Client: The target is an amidohydrolase from Terriglobia: MSRSILLLIAALLVSCGSPSAPSPVKVIVGAQLDPGHDRPRLEHSVIVIREGKFEAVGPQASTPVPKGAQITSGMGKLITPAPSSALIAAGEPADLVLRNAATKSAEMIMHDGEWLK

The starting antibody Fv, numbered sequentially along each chain, is: VH: DVQLQESGPSLVKPSQTLSLTCSVTGDSISEDAWSWIRKFPGNRLEYMGYVNASGDTYYNPSLKSRISITRDTSKNQYYLDLNSVTTEDTATYYCANQEYGYWGQGTLVTVSA VL: DIVLTQSPATLSVTPGNSVSLSCRASQSIINYLHWYQQKSHESPRLLIKYANTLESGIPSRFSGSGSGTDFTLSINSVETEDFGMYFCQQTTGDPLTFGGGTKLEIK

This is the structural model for those sequences.
């Protein structure tokens, strides 16, 4: 286990390129958001995900999108916590379910800031 | 510095389409939401809609059948089309990025025969 | 629609005195309430974001408070440049809505 980490570090140093790349910043724009814990739903949200955590969660009209982020359209979608008892808020682990807003059917799941199939 | 500037006709006849352009300098419209907001005589503000970072649009339901917001990221411009105008659409029209509090100067559009 | 009710409609004040402006929402908007100033012949100017976060370049005599449904903009020691219209806006629900405004005028 520890050997894999050391090999990754050595490979990145040898590349002489850009710094070791953490996961890119991901942003979901426009989704309905049910943040959990009986907090009111946002009709259109921006959710910023950095290094496995929510960096920002707020209304689309007032929440900036970082430059260079991977942008996913959430229009027509509903985002809910994963698990259902969790809270989608800044500082929390980036776990969520992306659903069709009309049917509520789950379409995609994010765990630790990475989309699962 | 970020600047937004509205342009278009100041007079439109009833039943025509009101078309406005917002030209943005100092920031890219490919990021954030870019809005149209209007102020009626009597100081009532109405949020009309926006185009977001993914290119999707939101429209105030009161305008949904009449409004279209589009963008051209190569020109760093976004646009308002409001169809079938009446004298009730006389207002000062603003383009805005509310995430950072940027507003254009506003342009008065009068709808009159 | 989420209705924002601002009171009073007009507030007359002598420069140097302090004032508070009220904005009440018809349902909880958490802290997604923003304050704008609009002087004659100018565009709206964002003062306060998220109920209590002062925007860069706004004088510290402005402050915001409240959450849920009741919000207040406070101006300590009003200056002559502060006269004009003040609007609150919510960003939680569709449509996005503004309050009807409070006119701050010289007494």
């Amino acid at each position: 286990m520890s050997r894999s980490i050391l090999l990754l570090i050595a490979a990145l140093l040898v590349s002489c390129g850009s710094p070791s790349a953490p996961s890119p910043v991901k942003v979901i724009v426009g989704a309905q958001l049910d943040p959990g814990h009986d907090r009111p739903r946002l009709e259109h949200s921006v959710i910023v995900i950095r290094e496995g955590k929510f960096e920002a969660v707020g209304p689309q009209a007032s929440t900036p999108v970082p430059k260079g982020a991977q942008i996913t359209s959430g229009m027509g979608k509903l985002i809910t916590p994963a698990p259902s008892s969790a809270l989608i808020a800044a500082g929390e682990p980036a776990d969520l379910v992306l659903r069709n807003a009309a049917t509520k059917s789950a379409e995609m799941i994010m765990h630790d800031g990475e989309w699962l199939k | 510095d970020v600047q937004l500037q509205e342009s278009g006709p100041s007079l439109v006849k009833p039943s025509q389409t009101l078309s406005l352009t917002c030209s943005v300098t100092g920031d890219s419209i490919s990021e954030d939401a870019w809005s149209w907001i209007r102020k009626f005589p009597g100081n009532r503000l109405e949020y009309m809609g926006y185009v977001n970072a993914s290119g999707d649009t939101y429209y105030n339901p009161s305008l949904k059948s009449r409004i279209s917001i589009t963008r051209d990221t190569s020109k760093n411009q976004y646009y308002l089309d409001l169809n079938s105008v009446t004298t009730e659409d006389t207002a000062t029209y603003y383009c805005a990025n509310q995430e950072y509090g940027y507003w254009g100067q506003g342009t008065l559009v009068t709808v009159s025969a | 629609d989420i209705v924002l009710t601002q009171s009073p409609a007009t507030l007359s004040v002598t420069p140097g005195n302090s004032v508070s402006l009220s904005c009440r929402a018809s349902q909880s908007i958490i802290n997604y309430l923003h304050w704008y100033q609009q002087k004659s012949h100018e565009s709206p100017r964002l003062l306060i974001k998220y109920a209590n976060t002062l925007e860069s370049g706004i004088p510290s005599r402005f402050s915001g408070s409240g959450s849920g449904t009741d919000f207040t903009l406070s101006i300590n020691s009003v200056e002559t440049e502060d006269f004009g219209m003040y609007f609150c806006q919510q960003t939680t629900g569709d449509p996005l809505t503004f309050g009807g405004g409070t006119k701050l005028e010289i007494k």

Consultant: All structures and binding outcomes here are computed predictions, not measurements.

Client: What does the first trial, heavy A33L in CDR-H1, do?

Consultant: It is predicted to bind better and becomes the parent, the design that later mutations build on. Alanine only grazes target Q60, whereas leucine rests against it. The longer side chain probably fills a gap, outweighing contacts lost by heavy D32, Y58 and E99.

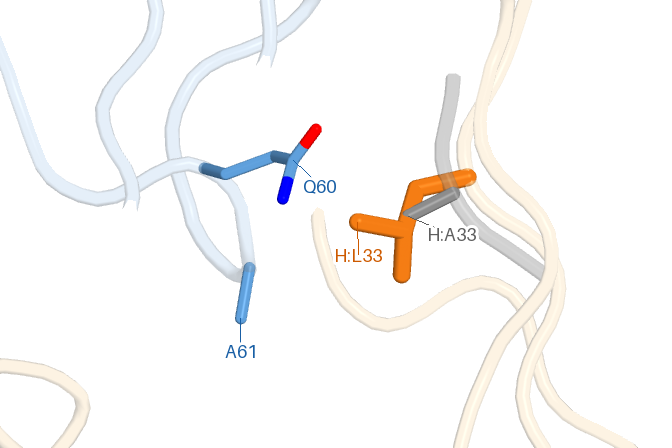
Heavy A33L beside target Q60 and A61, with the old side chain gray, the new one orange and target residues blue. Only one of the repeated predictions is pictured each time, with dashes for its possible hydrogen bonds; the text counts only contacts that most of the models share.

Client: What about heavy S30T + E31D in the same loop?

Consultant: Predicted binding is about the same, so the parent stays. Neither residue at heavy 30 holds a contact with the target. Heavy D31 adds a salt bridge to target K67, perhaps too exposed to water to count for much.

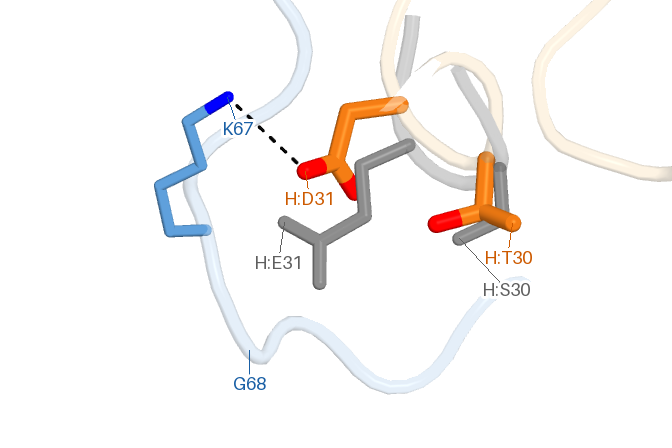
Heavy S30T + E31D with target K67 and G68.

Client: And heavy Y100H in CDR-H3?

Consultant: It is predicted to bind about as well, and is not kept. Both rings lie against target P64, suggesting that either flat surface suits this proline.

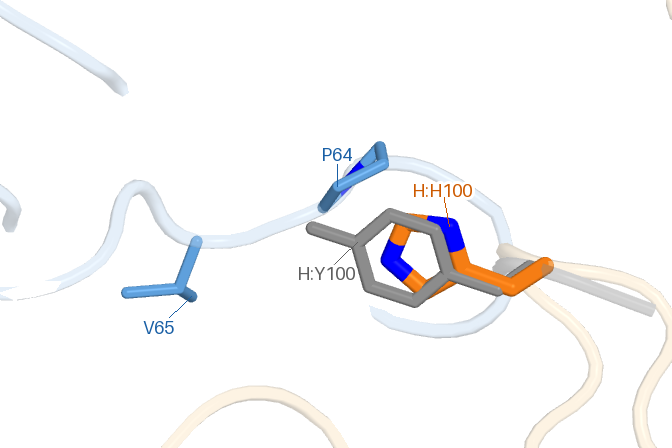
Heavy Y100H with target P64 and V65.

Client: How does heavy A53Y in CDR-H2 fare?

Consultant: It is predicted to bind worse and is dropped. Alanine just brushes target I71, while tyrosine reaches the hydrophobic target residues V29, V65 and I71. However, heavy S54 loses target S73, so the bulky ring may push the loop out of place.

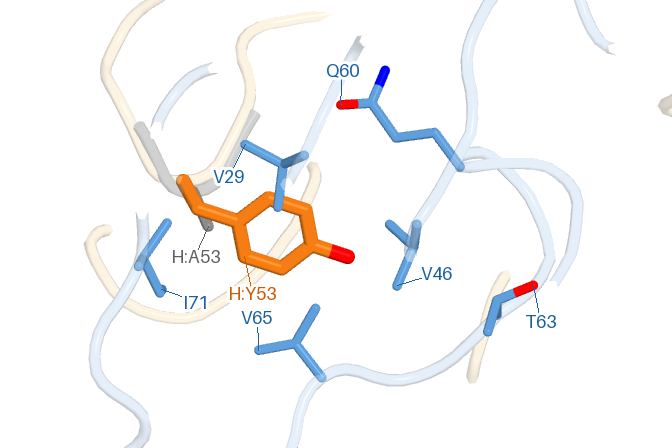
Heavy A53Y with target V29, V65 and I71.

Client: What happens with heavy L33P + light G93L?

Consultant: The pair is predicted to bind far worse and is discarded. In the parent, heavy L33 meets target Q60, and light G93 in CDR-L3 skims target E43. The mutant cannot be placed reliably, so its contacts are unknown. Adding proline or replacing glycine could each distort a loop.

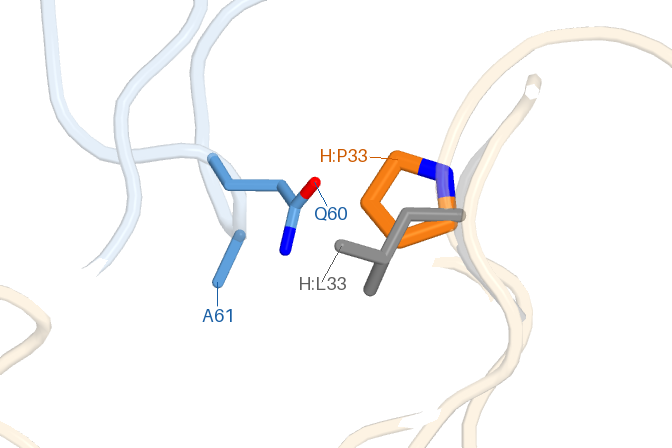
Heavy L33P with target Q60 and A61.

Client: And heavy Q98T + E99Q in CDR-H3?

Consultant: This design is predicted to bind better and becomes the parent. Heavy Q98 hardly reaches target A61, but threonine hydrogen-bonds to its backbone. Heavy E99 leans on target S62, T63 and P64. Glutamine keeps the last two, hydrogen-bonds to the backbone of target Q60 and T63, and pairs its own backbone with that of target A61. Unlike glutamate, its side chain can donate hydrogen bonds, which plausibly suits this loop, though neither mutation can be credited alone.

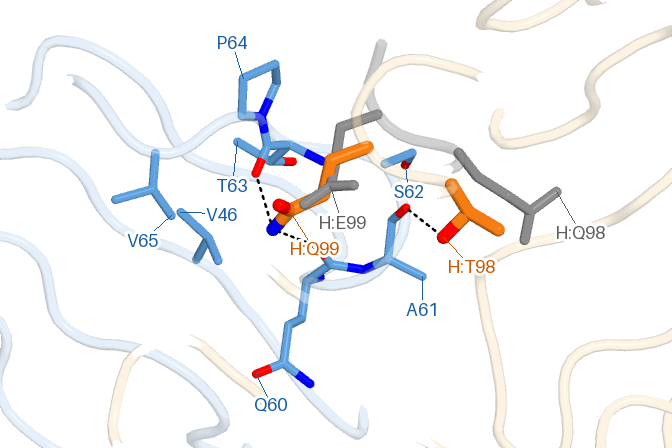
Heavy Q98T + E99Q with target Q60 through V65.

Client: What does heavy A53Y + D56E do to that parent?

Consultant: It is predicted to bind far worse, so the parent stands. Tyrosine trades alanine's contact with target I71 for target V29, Q60 and V65, while heavy E31 loses target K67 and G68. Heavy E56, also in CDR-H2, keeps aspartate's hydrogen bond to target S73 and its contact with target M75. Crowding by the ring is plausible, and the longer acid may add to the cost.

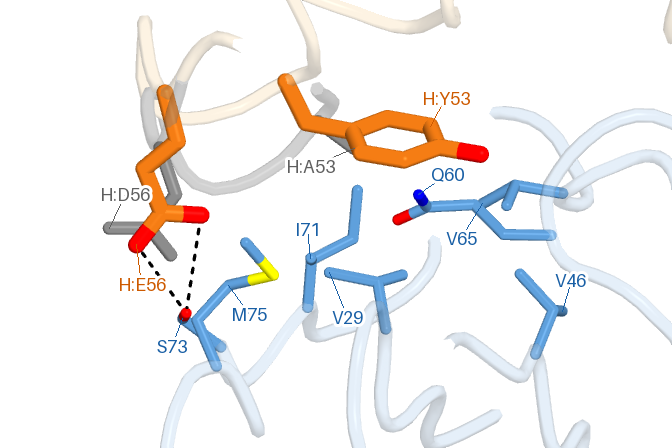
Heavy A53Y + D56E with target V29, Q60, V65, S73 and M75.

Client: How about light Y50H in CDR-L2?

Consultant: Predicted binding is essentially unchanged, and the mutation is left out. Histidine still touches and hydrogen-bonds to target S62. The bonds from light Y50 and K49 to that serine's backbone disappear, so they seem dispensable.

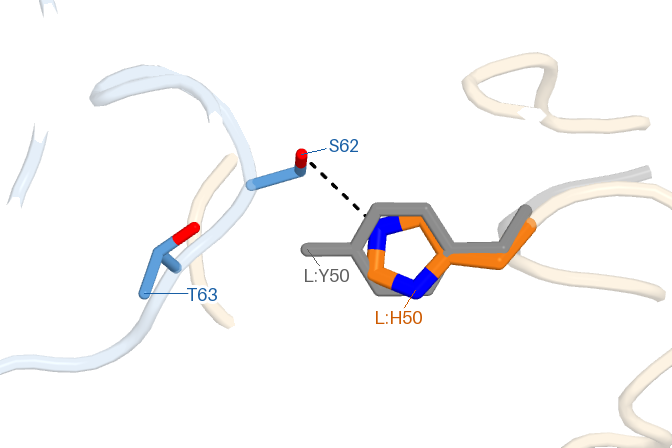
Light Y50H with target S62 and T63.

Client: And heavy L33I?

Consultant: It is predicted to bind far worse, so leucine stays. Both isomers sit against target Q60, and the contacts do not explain the difference. Isoleucine branches closer to the backbone, a shape that may fit poorly here.

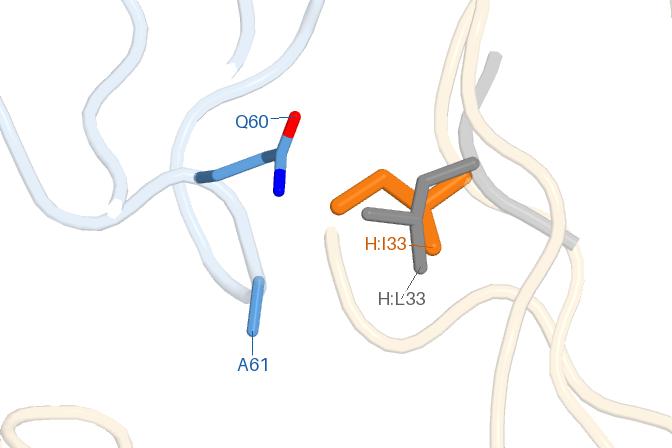
Heavy L33I with target Q60 and A61.

Client: What comes of heavy T98P?

Consultant: This mutant is predicted to bind worse and is set aside. Proline touches target A61 but loses threonine's hydrogen bond to its backbone, and light Y50 loses a bond to target S62. Proline has neither a hydroxyl nor a backbone NH, which may account for the decline.

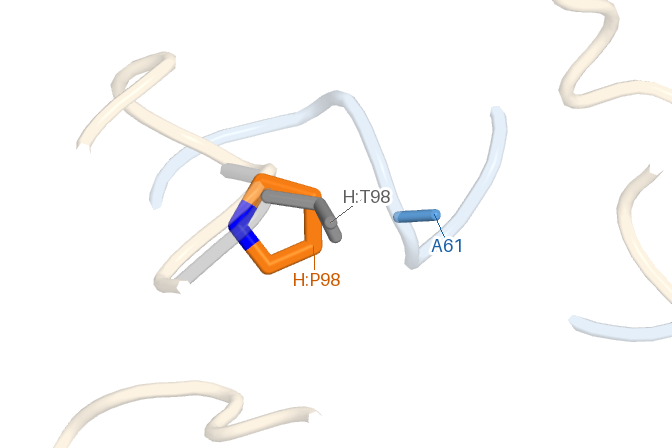
Heavy T98P with target A61.

Client: What about light Y50R?

Consultant: It is predicted to bind better and takes over as the parent. Tyrosine touches and hydrogen-bonds to target S62, whereas arginine has no lasting target contact. Light K49 also loses its bond to the target S62 backbone, and light Y32 parts from target L42. These contacts leave the gain unexplained.

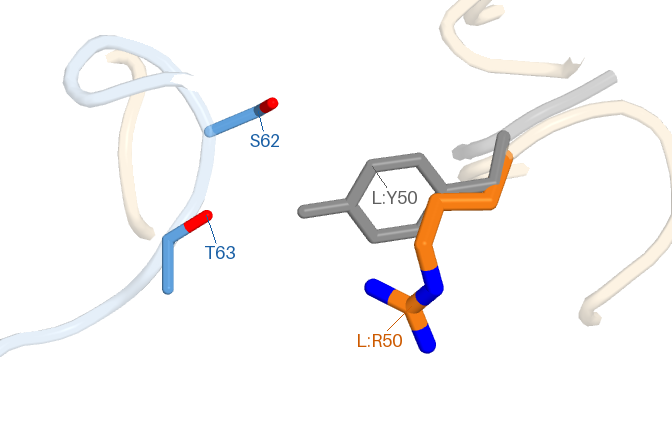
Light Y50R with target S62 and T63.

Client: And heavy Y50I, in CDR-H2?

Consultant: The prediction is for similar binding, so the parent is retained. Isoleucine stays against target Q60 without tyrosine's hydrogen bond. New contacts may compensate: heavy Y58 reaches target Q60 and the backbone of target G30, and heavy L33 meets target A61.

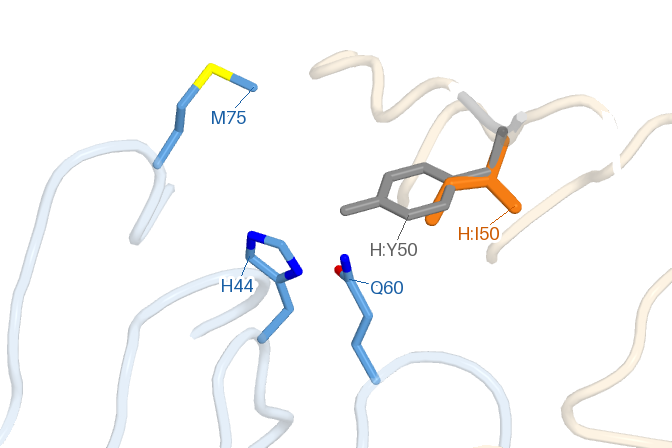
Heavy Y50I with target H44, Q60 and M75.

Client: How does heavy A53Y + D56E fare on the current parent?

Consultant: Again it is predicted to bind far worse and is rejected. Tyrosine adds target V29 and V65 to alanine's contact with I71. This time heavy E56 loses the hydrogen bond to target S73 and scarcely reaches target M75, while heavy S54 also leaves that serine. That suggests a displaced CDR-H2.

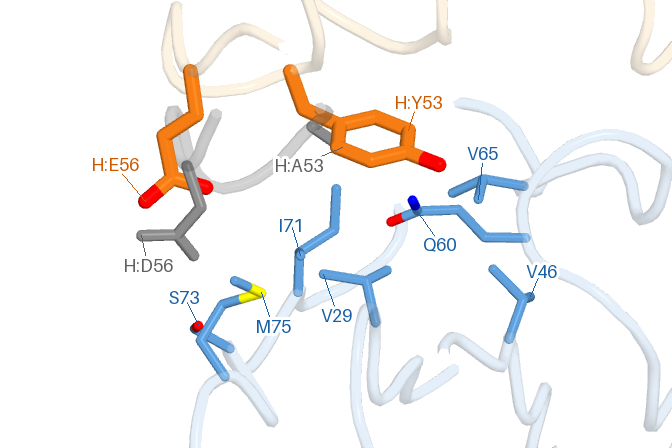
Heavy A53Y + D56E with target V29, V65, I71, S73 and M75.

Client: What of light R50Y + N52S, both in CDR-L2?

Consultant: Together they are predicted to bind worse, and neither is kept. Tyrosine regains target S62 and hydrogen-bonds to target T63, while light 52 has no stable target contact either way. The result agrees with the earlier preference for arginine, though a cost from light N52S cannot be excluded.

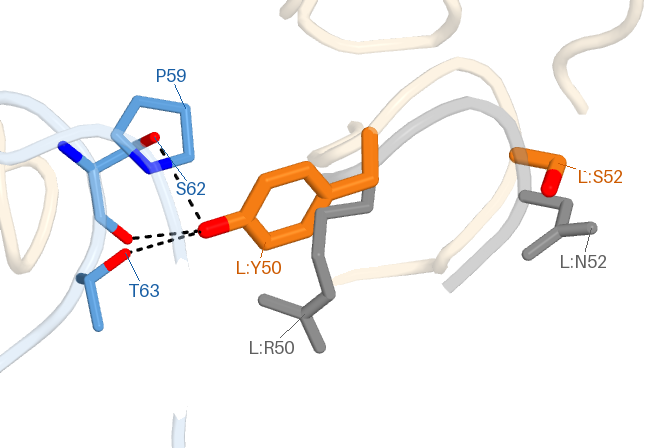
Light R50Y + N52S with target P59, S62 and T63.

Client: And heavy A53Y + light N52S?

Consultant: That combination is predicted to bind far worse, leaving the parent in place. Light 52 still forms no lasting contact. Heavy 53 again extends from target I71 to V29 and V65, while heavy S54 loses target S73 and heavy E31 loses its bond to the target G68 backbone. Crowding remains a likely cause, but the light mutation's share is unclear.

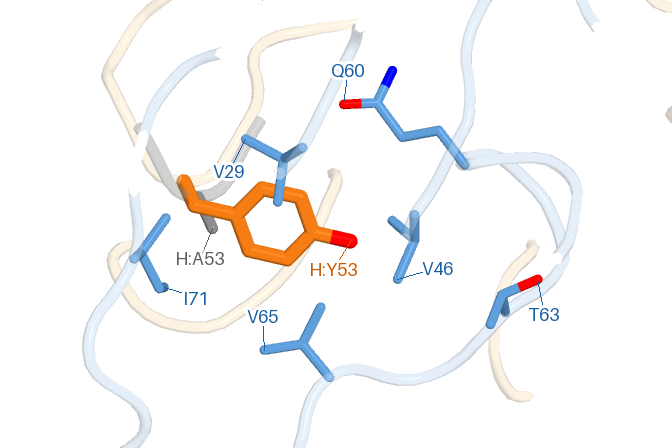
Heavy A53Y with target V29, V65 and I71.

Client: Which design is best overall?

Consultant: The one carrying heavy A33L + Q98T + E99Q and light Y50R, which is predicted to bind far better than the start, with a confidently modelled interface: VH: DVQLQESGPSLVKPSQTLSLTCSVTGDSISEDLWSWIRKFPGNRLEYMGYVNASGDTYYNPSLKSRISITRDTSKNQYYLDLNSVTTEDTATYYCANTQYGYWGQGTLVTVSA VL: DIVLTQSPATLSVTPGNSVSLSCRASQSIINYLHWYQQKSHESPRLLIKRANTLESGIPSRFSGSGSGTDFTLSINSVETEDFGMYFCQQTTGDPLTFGGGTKLEIK

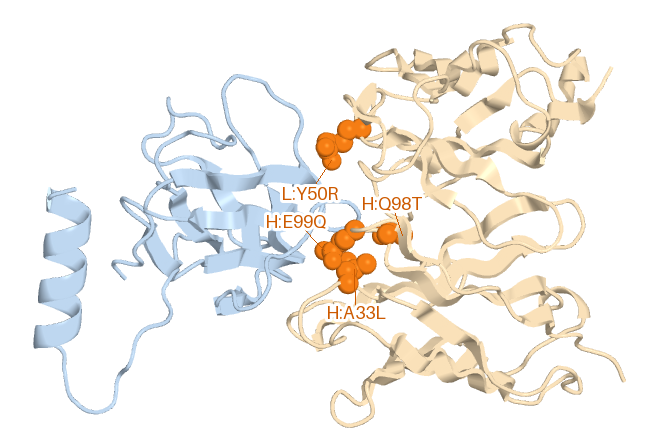
The final complex, with the target pale blue, the binder pale orange and side chains that differ from the start as orange spheres.

Client: So what does this target want from a binder?

Consultant: The predictions favor a close fit around the target loop from Q60 to P64. Target Q60 takes leucine at heavy 33 and hydrogen bonds from heavy Y50 and N52. Neutral, polar heavy T98 and Q99 bond to the loop's backbone, a ring at heavy 100 covers target P64, and light T91 bonds to target S62.

Around that core, acidic heavy D27 and D32 pair with target K67, heavy D56 bonds to target S73, and light D94 bonds to target H44, though no trial isolates their worth. Small alanine is favored at heavy 53, and arginine at light 50 despite its lack of a steady contact.

The predictions argue against tyrosine at heavy 53, isoleucine at heavy 33, proline at heavy 98, and the pair heavy L33P + light G93L. Extra contacts alone do not ensure better predicted binding, especially when neighboring residues lose theirs.